# Reviewing a minibinder for a RelE/ParE family toxin

The binder covers a surface where hydrophobic residues from the target's strands and helices meet, bordered by loops and charged side chains. The target is a RelE/ParE family toxin from a type II toxin-antitoxin system. Every structure and binding outcome here comes from computation, not experiment.

Target sequence: MRIFKNAWFERFARKQKIRDEMLREAVRRAERGLIDADLGGGVIKQRVARPGQGRAGGYRTLILYCQRHRAFFVYGFAKNQQANISDEEEAAFKKAARHVLKLTDEQLYALILKGQFSEVEHDGETVS

Starting binder: QSAFLEQILFFIYRFLKRNSSDEKDPLDAMQNWKNLFQIIFELEEKKKKKKKKKKKKKKKKKK

A model of the two together, with the target as the first chain:
């Protein structure tokens, strides 16, 4: 499983001090079938817990997700915001997911070089 | 100008704007999605050209 952030989410995570370990934990839960909301088409909603905040104090994220392959964090917001999504908005994210989740390794590498995605490291040695 | 891309961006922008109190943030996010898809479509076109070239080469071997 490889994990990525789009350019917007990378800045969001930096501003909110969301560490990569928190993102890895959210994806590990999804890999075990613990998904907060599955919208279909590879689009999931997933909470990202904060240390010392519990589940109610975390962030909510949208992930373009393919089990045992790739996860792309593309949007996030604080717990106090309503996360209402219309059928049309849902369909747009599903259309985006179809293109993003079918990227080849070569295509994904090119997008990373152009700054469109960044990869979340899997190794525990990246923990401060 | 792809009608497909414009439709995706419109609804993603609408979602972002409704869920943000800062008008600048939804615009920045939408621009990132636009840039992303422009590059994706370019990469998909390159893949199609490469696949078409392989198919043409296979036809020449059929002699």
């Amino acid at each position: 499983m490889r994990i990525f952030k789009n350019a917007w989410f990378e800045r969001f995570a930096r501003k909110q001090k969301i560490r990569d370990e928190m993102l890895r934990e959210a994806v590990r839960r999804a890999e075990r079938g613990l998904i907060d909301a599955d919208l279909g088409g590879g689009v999931i909603k997933q909470r990202v817990a904060r240390p010392g905040q519990g589940r109610a104090g975390g962030y909510r994220t949208l992930i373009l997700y393919c089990q045992r392959h790739r996860a792309f964090f593309v949007y996030g917001f604080a717990k106090n915001q309503q996360a209402n999504i219309s059928d049309e908005e849902e369909a747009a994210f599903k259309k985006a997911a179809r293109h993003v989740l079918k990227l080849t390794d070569e295509q994904l590498y090119a997008l990373i070089l152009k700054g469109q995605f960044s990869e979340v490291e899997h190794d525990g040695e990246t923990v401060s | 100008q792809s009608a497909f891309l414009e439709q995706i961006l419109f609804f993603i922008y609408r979602f972002l704007k409704r869920n943000s109190s800062d008008e600048k943030d939804p615009l920045d996010a939408m621009q990132n999605w636009k840039n992303l898809f422009q590059i994706i479509f370019e990469l998909e076109e390159k893949k199609k050209k490469k696949k078409k070239k392989k198919k043409k080469k296979k036809k020449k071997k059929k002699k």

The 63-residue binder contacts the target through two helices. Helix 1 sets Phe15 against target Leu62, Tyr75 and Phe93, while helix 2 runs from target Trp8 past His99 to Leu111. Each round edits the reference, the best design so far, and is compared with it.

## Round 1: Phe11→Met

This helix 1 replacement leaves predicted binding about the same. Methionine lies against target Glu88 and Glu89, as the ring did, and also reaches Ala92. A flexible hydrophobic chain seems an adequate substitute, but the reference keeps Phe11.

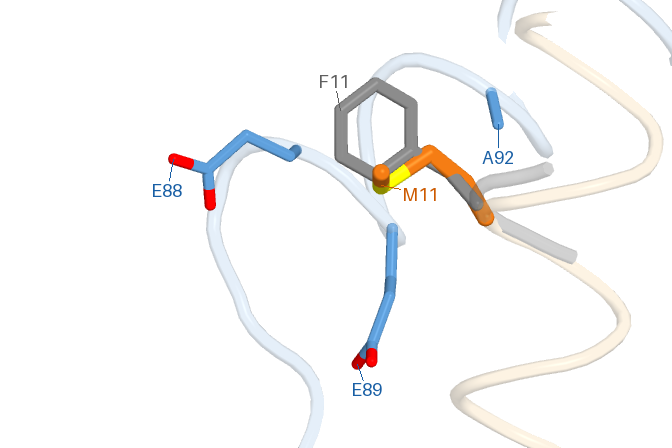
Phe11→Met beside target Glu88, Glu89 and Ala92, with the old side chain gray, the new one orange and target residues blue. Only one of the repeated predictions is pictured each time, with dashes for its possible hydrogen bonds; a bond that most other predictions lack is treated as absent in the text.

## Round 2: Arg14→Gln and Arg18→Lys

These helix 1 replacements are computed to be neutral and are not kept. Gln14 gives up arginine's hydrogen bond to target Ser86 and salt bridges to Glu88 and Glu89. Lys18 loses a hydrogen bond to the target's Asn84 backbone but still pairs with Glu89. One positive charge may suffice at this acidic patch.

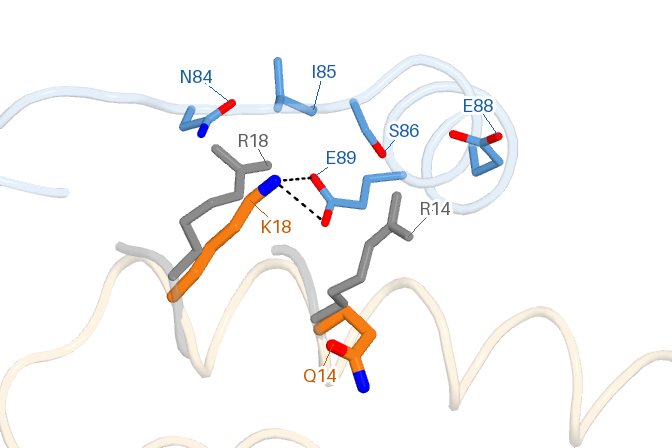
Arg14→Gln and Arg18→Lys near target Asn84, Ser86, Glu88 and Glu89.

## Round 3: Arg18→Lys and Ser21→Pro

The pair is predicted to strengthen binding and enters the reference. Lys18 preserves arginine's bonds to target Glu89 and the Asn84 backbone. In the binder's loop, Ser21 has no steady contact and proline only grazes target Gln81. Proline may stiffen the turn between the helices, though its contribution is not isolated.

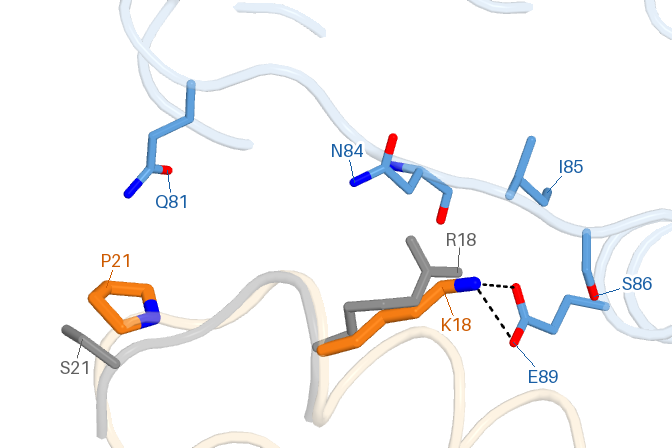
Arg18→Lys and Ser21→Pro with target Gln81, Asn84 and Glu89.

## Round 4: Ile12→Leu and Arg14→Gln

Together these helix 1 replacements bring a predicted loss and are dropped. Leu12 keeps isoleucine's contact with target Phe93 and adds Ala92, while Gln14 again forfeits arginine's polar bonds. Since Gln14 is tolerated in round 2, leucine's different branching is a suspect, although Phe11 and Lys18 are unchanged here and the pair's effects cannot be separated.

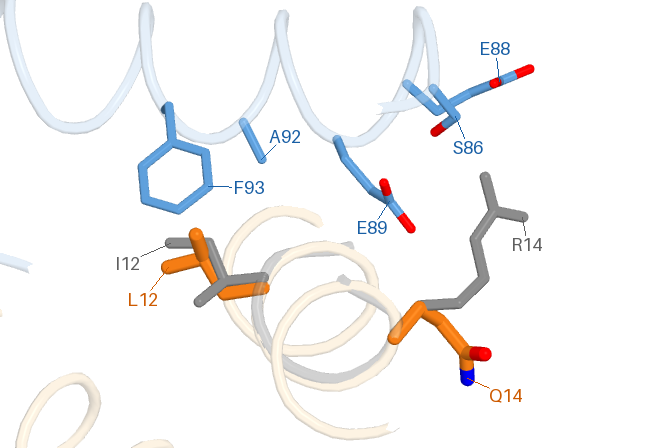
Ile12→Leu and Arg14→Gln beside target Glu88, Glu89, Ala92 and Phe93.

## Round 5: Phe37→Leu and Lys47→Glu

A predicted gain follows, and the reference takes both helix 2 replacements. Phe37 rests on target Ala96 and His99, whereas leucine only brushes Ala96. Position 47 skims target Gln107 with either charge. The contacts do not explain the gain; glutamate might help stabilize the lysine-rich helix.

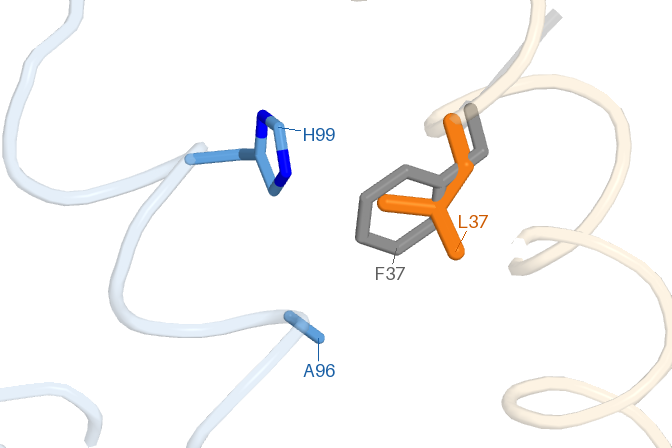
Phe37→Leu beside target Ala96 and His99.

## Round 6: Phe11→Val and Ile12→Val

The two valines are predicted to weaken binding sharply and are discarded. Both still touch their target neighbors, Glu88 and Glu89 for position 11 and Phe93 for position 12, but binder Arg14 loses its bonds to target Ser86 and Glu89. Short, β-branched side chains probably fill the space less well and may destabilize helix 1.

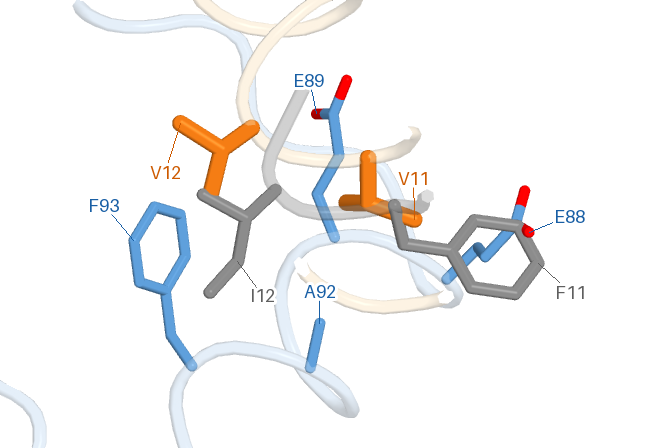
Phe11→Val and Ile12→Val with target Glu88, Glu89, Ala92 and Phe93.

## Round 7: Phe41→Thr and Glu44→Ser

This helix 2 pair is computed to be unfavorable, so the reference stands. Phe41 lies against target His99, and Glu44 hydrogen-bonds to it. Neither smaller residue engages the histidine, which plausibly accounts for the loss.

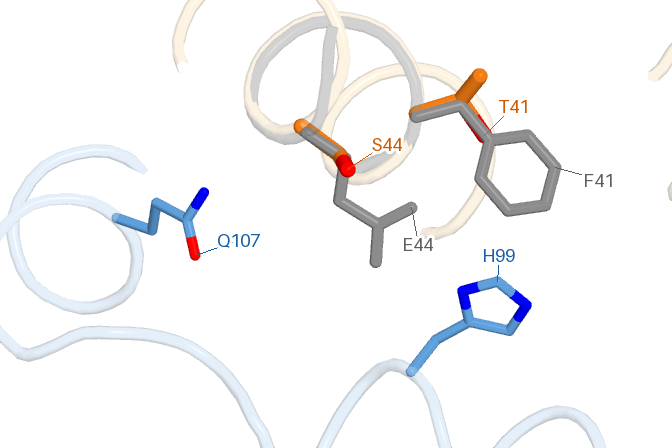
Phe41→Thr and Glu44→Ser near target His99 and Gln107.

## Round 8: Ile12→Leu, Lys18→Arg, Trp33→Ser and Lys50→Arg

The result is a large predicted loss, and none of these is kept. The variant cannot be placed reliably on the target, so its contacts are unknown. Arg18 restores a starting residue, and Lys50 has no steady contact to lose. Serine removes the large helix 2 ring that covers target Val74, Phe93 and Ala96, making it the likeliest cause, though Leu12 may contribute.

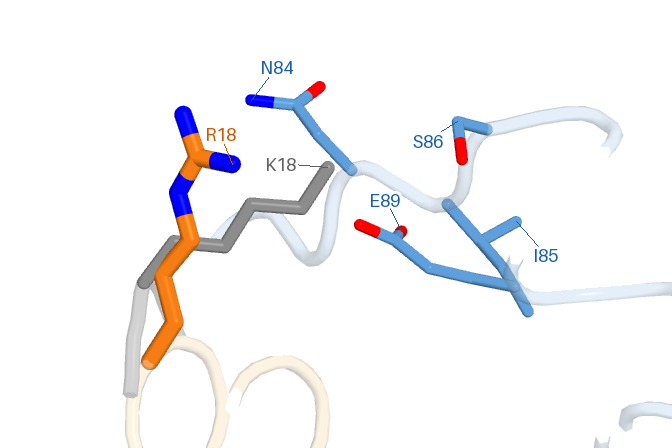
Lys18→Arg near target Asn84 and Glu89, with the variant laid onto the earlier design's pose.

## Round 9: Ile12→Met and Asn32→Gly

Binding is predicted to weaken, and both replacements are set aside. Met12 touches target Phe93 and additionally Ala92, but binder Phe15 loses target Tyr75. Gly32 gives up asparagine's glancing contacts with target Ala7, Trp8 and Arg11. Methionine may shift helix 1, or glycine may loosen helix 2.

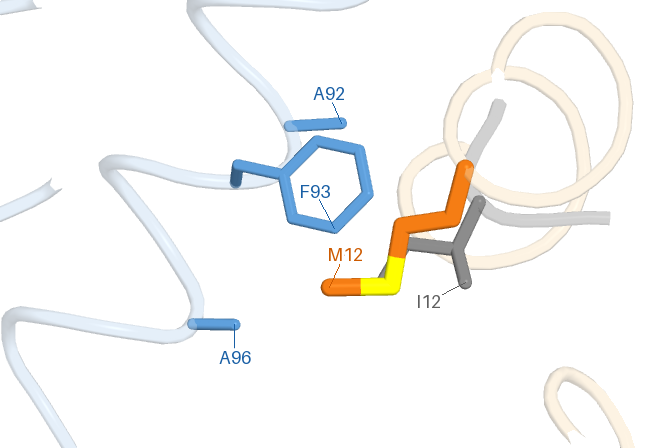
Ile12→Met beside target Ala92, Phe93 and Ala96.

## Round 10: Leu16→Phe

This single helix 1 replacement is computed to be favorable and joins the reference. Leucine contacts target Tyr75, while phenylalanine reaches both Tyr75 and Trp8. The larger ring appears to fill the space between two target aromatics, outweighing the loss of binder Lys18's hydrogen bond to the target's Asn84 backbone.

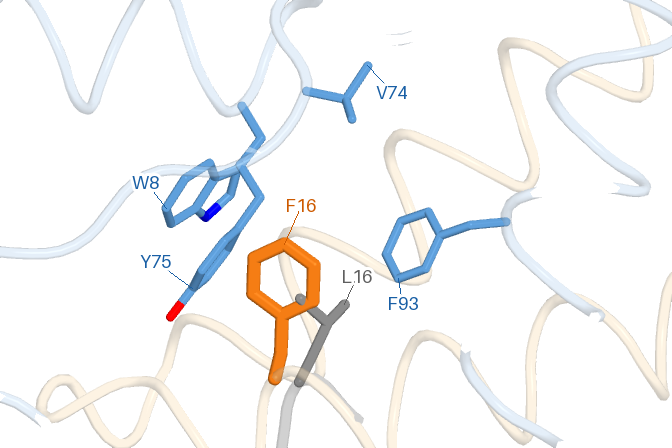
Leu16→Phe among target Trp8, Val74, Tyr75 and Phe93.

## Round 11: Phe41→Ala and Glu44→Asp

Shortening these helix 2 residues gives a predicted loss, leaving the reference unchanged. Ala41 no longer reaches target His99, and Asp44 hydrogen-bonds to target Gln107 instead of the histidine. As in round 7, preserving reach seems to matter, even with the negative charge retained.

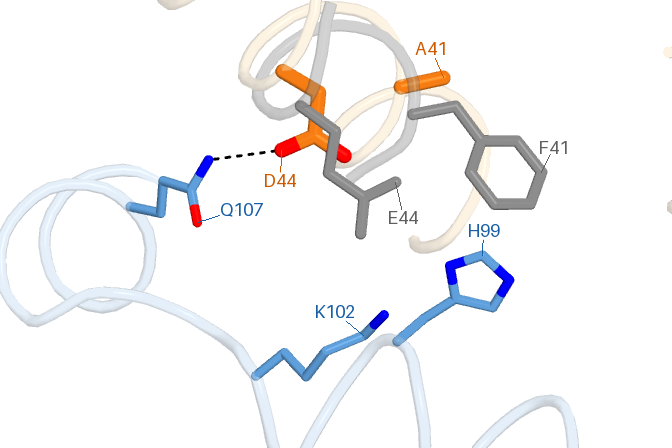
Phe41→Ala and Glu44→Asp with target His99, Lys102 and Gln107.

## Round 12: Glu6→Arg, Phe11→Tyr, Asn32→Ser and Leu36→Ala

The combination is predicted to strengthen binding and becomes the reference. In helix 1, position 6 remains without a steady contact, and Tyr11 keeps the ring against target Glu88 and Glu89. In helix 2, Ser32 retains the hydrogen bonds that Asn32 now makes to target Arg11 and the Trp8 backbone. Ala36 sheds leucine's packing against target Leu111, Gln116 and Phe117 but keeps a backbone hydrogen bond to Gln116.

Binder Trp33 meanwhile gains target Leu64 and Val100. Smaller neighbors may let it settle deeper, but no single replacement can be credited.

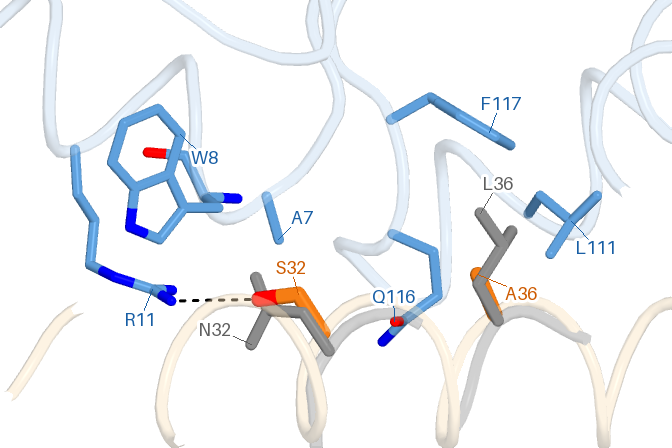
Asn32→Ser and Leu36→Ala near target Trp8, Arg11, Leu111, Gln116 and Phe117.

## Round 13: Phe4→Glu and Phe10→His

Predicted binding hardly changes with this helix 1 pair, which is not adopted. Phe4 lies against target Lys95 and His99; glutamate leaves the lysine but hydrogen-bonds to the histidine, perhaps an even trade. Neither residue at position 10 makes a steady contact.

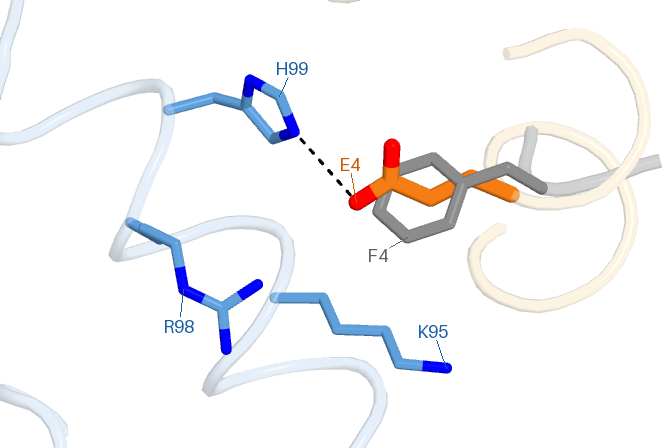
Phe4→Glu beside target Lys95, Arg98 and His99.

## Round 14: Arg14→Gln and Leu43→Phe

The computed effect is neutral, and the reference stays. Gln14 once more surrenders its polar bonds to target Ser86, Glu88 and Glu89, suggesting that they contribute little. On helix 2, Phe43 meets the same target residues as leucine, Gln107 and Leu111.

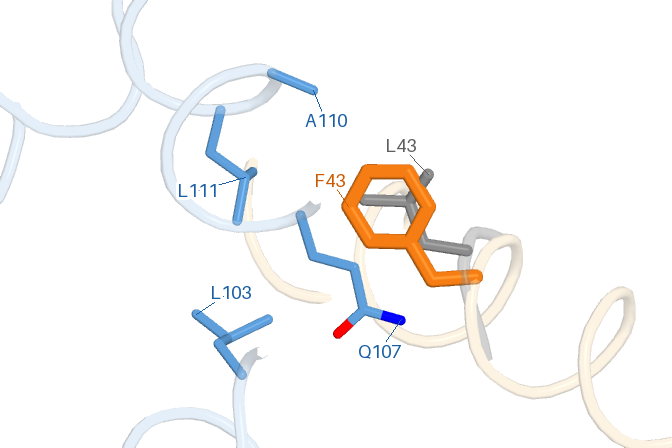
Leu43→Phe with target Leu103, Gln107, Ala110 and Leu111.

## Round 15: Arg14→Gln and Trp33→Tyr

This pair is computed to be strongly unfavorable and is rejected. Tyr33 hydrogen-bonds to the target's Val74 backbone and touches Phe93, but loses tryptophan's contacts with Leu64, Ala96 and Val100. Binder Asp25 also separates from target Trp8. Gln14 loses its polar bonds, as it does without penalty in round 14, so the likelier problem is a smaller, hydroxyl-bearing ring in a hydrophobic pocket.

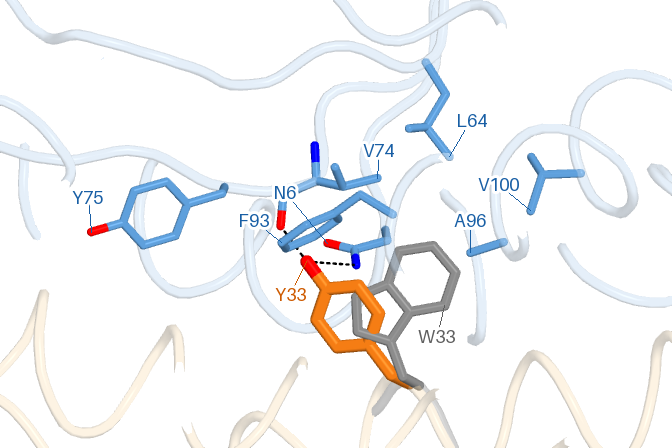
Trp33→Tyr among target Leu64, Val74, Phe93, Ala96 and Val100.

## Round 16: Phe16→Leu and Ser32→Asn

Restoring these starting residues is predicted to weaken binding, so both are dropped. Leu16 keeps target Tyr75 but loses Trp8, consistent with round 10. Asn32 rests on target Ala7 without serine's hydrogen bonds, and binder Trp33 loses target Leu64 and Val100. Either replacement could contribute.

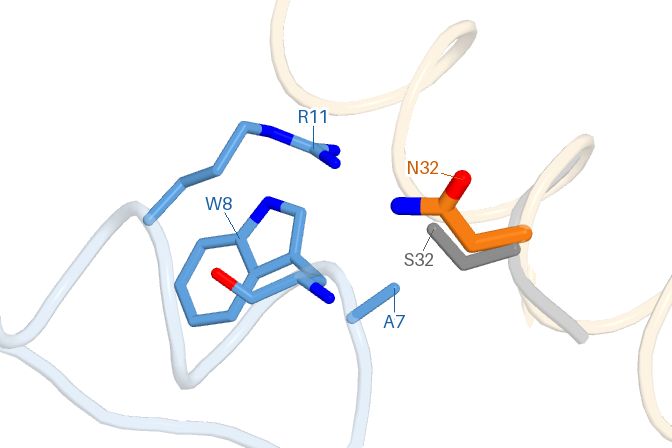
Ser32→Asn beside target Ala7, Trp8 and Arg11.

## Round 17: Leu43→Phe

Alone, this helix 2 replacement brings neither a predicted gain nor a loss, and Leu43 stays. The ring still meets target Gln107 and Leu111, while binder Ala36 and Ile39 lose target Gln116. Extra bulk apparently offers no net benefit here.

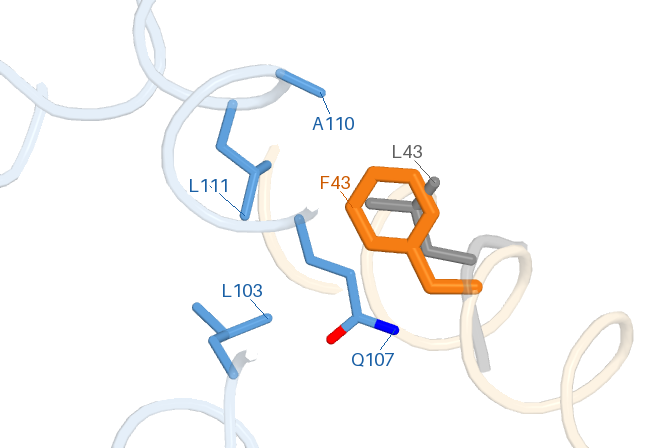
Leu43→Phe near target Leu103, Gln107, Ala110 and Leu111.

## The resulting design

The best design is the reference from round 12, which also carries the replacements from rounds 3, 5 and 10. It shows a large predicted gain over the start, with a confidently modelled interface.

Final binder: QSAFLRQILFYIYRFFKKNSPDEKDPLDAMQSWKNALQIIFELEEKEKKKKKKKKKKKKKKKK

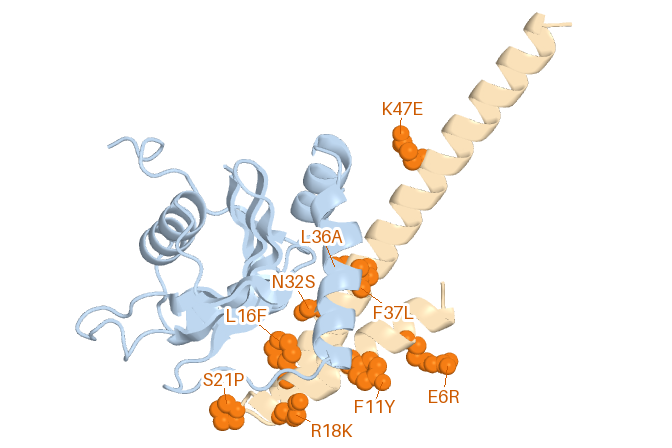
The final complex, with the target pale blue, the binder pale orange and side chains that differ from the start as orange spheres.

## What this target wants from a binder

The predictions favor a hydrophobic center built on binder Trp33, against target Leu64, Val74, Ala96 and Val100, and Phe16, between target Trp8 and Tyr75. Binder Phe15, Ile39 and Ile40 extend the packing but are never varied. Isoleucine is preferred at binder position 12, beside target Phe93, although its alternatives appear only in combinations.

Around that center, the predictions favor binder Phe41 and Glu44 together at target His99, a large side chain at position 11, and serine and alanine at positions 32 and 36 as part of the round 12 set. A positive residue at binder position 18 pairs with target Glu89, while positions 4, 14 and 43 appear more forgiving.

The changes to avoid, by these predictions, are shrinking binder Trp33 or Phe16, placing valines at both 11 and 12, and shortening 41 and 44 together. A new hydrogen bond does not appear to compensate for lost packing in the hydrophobic center.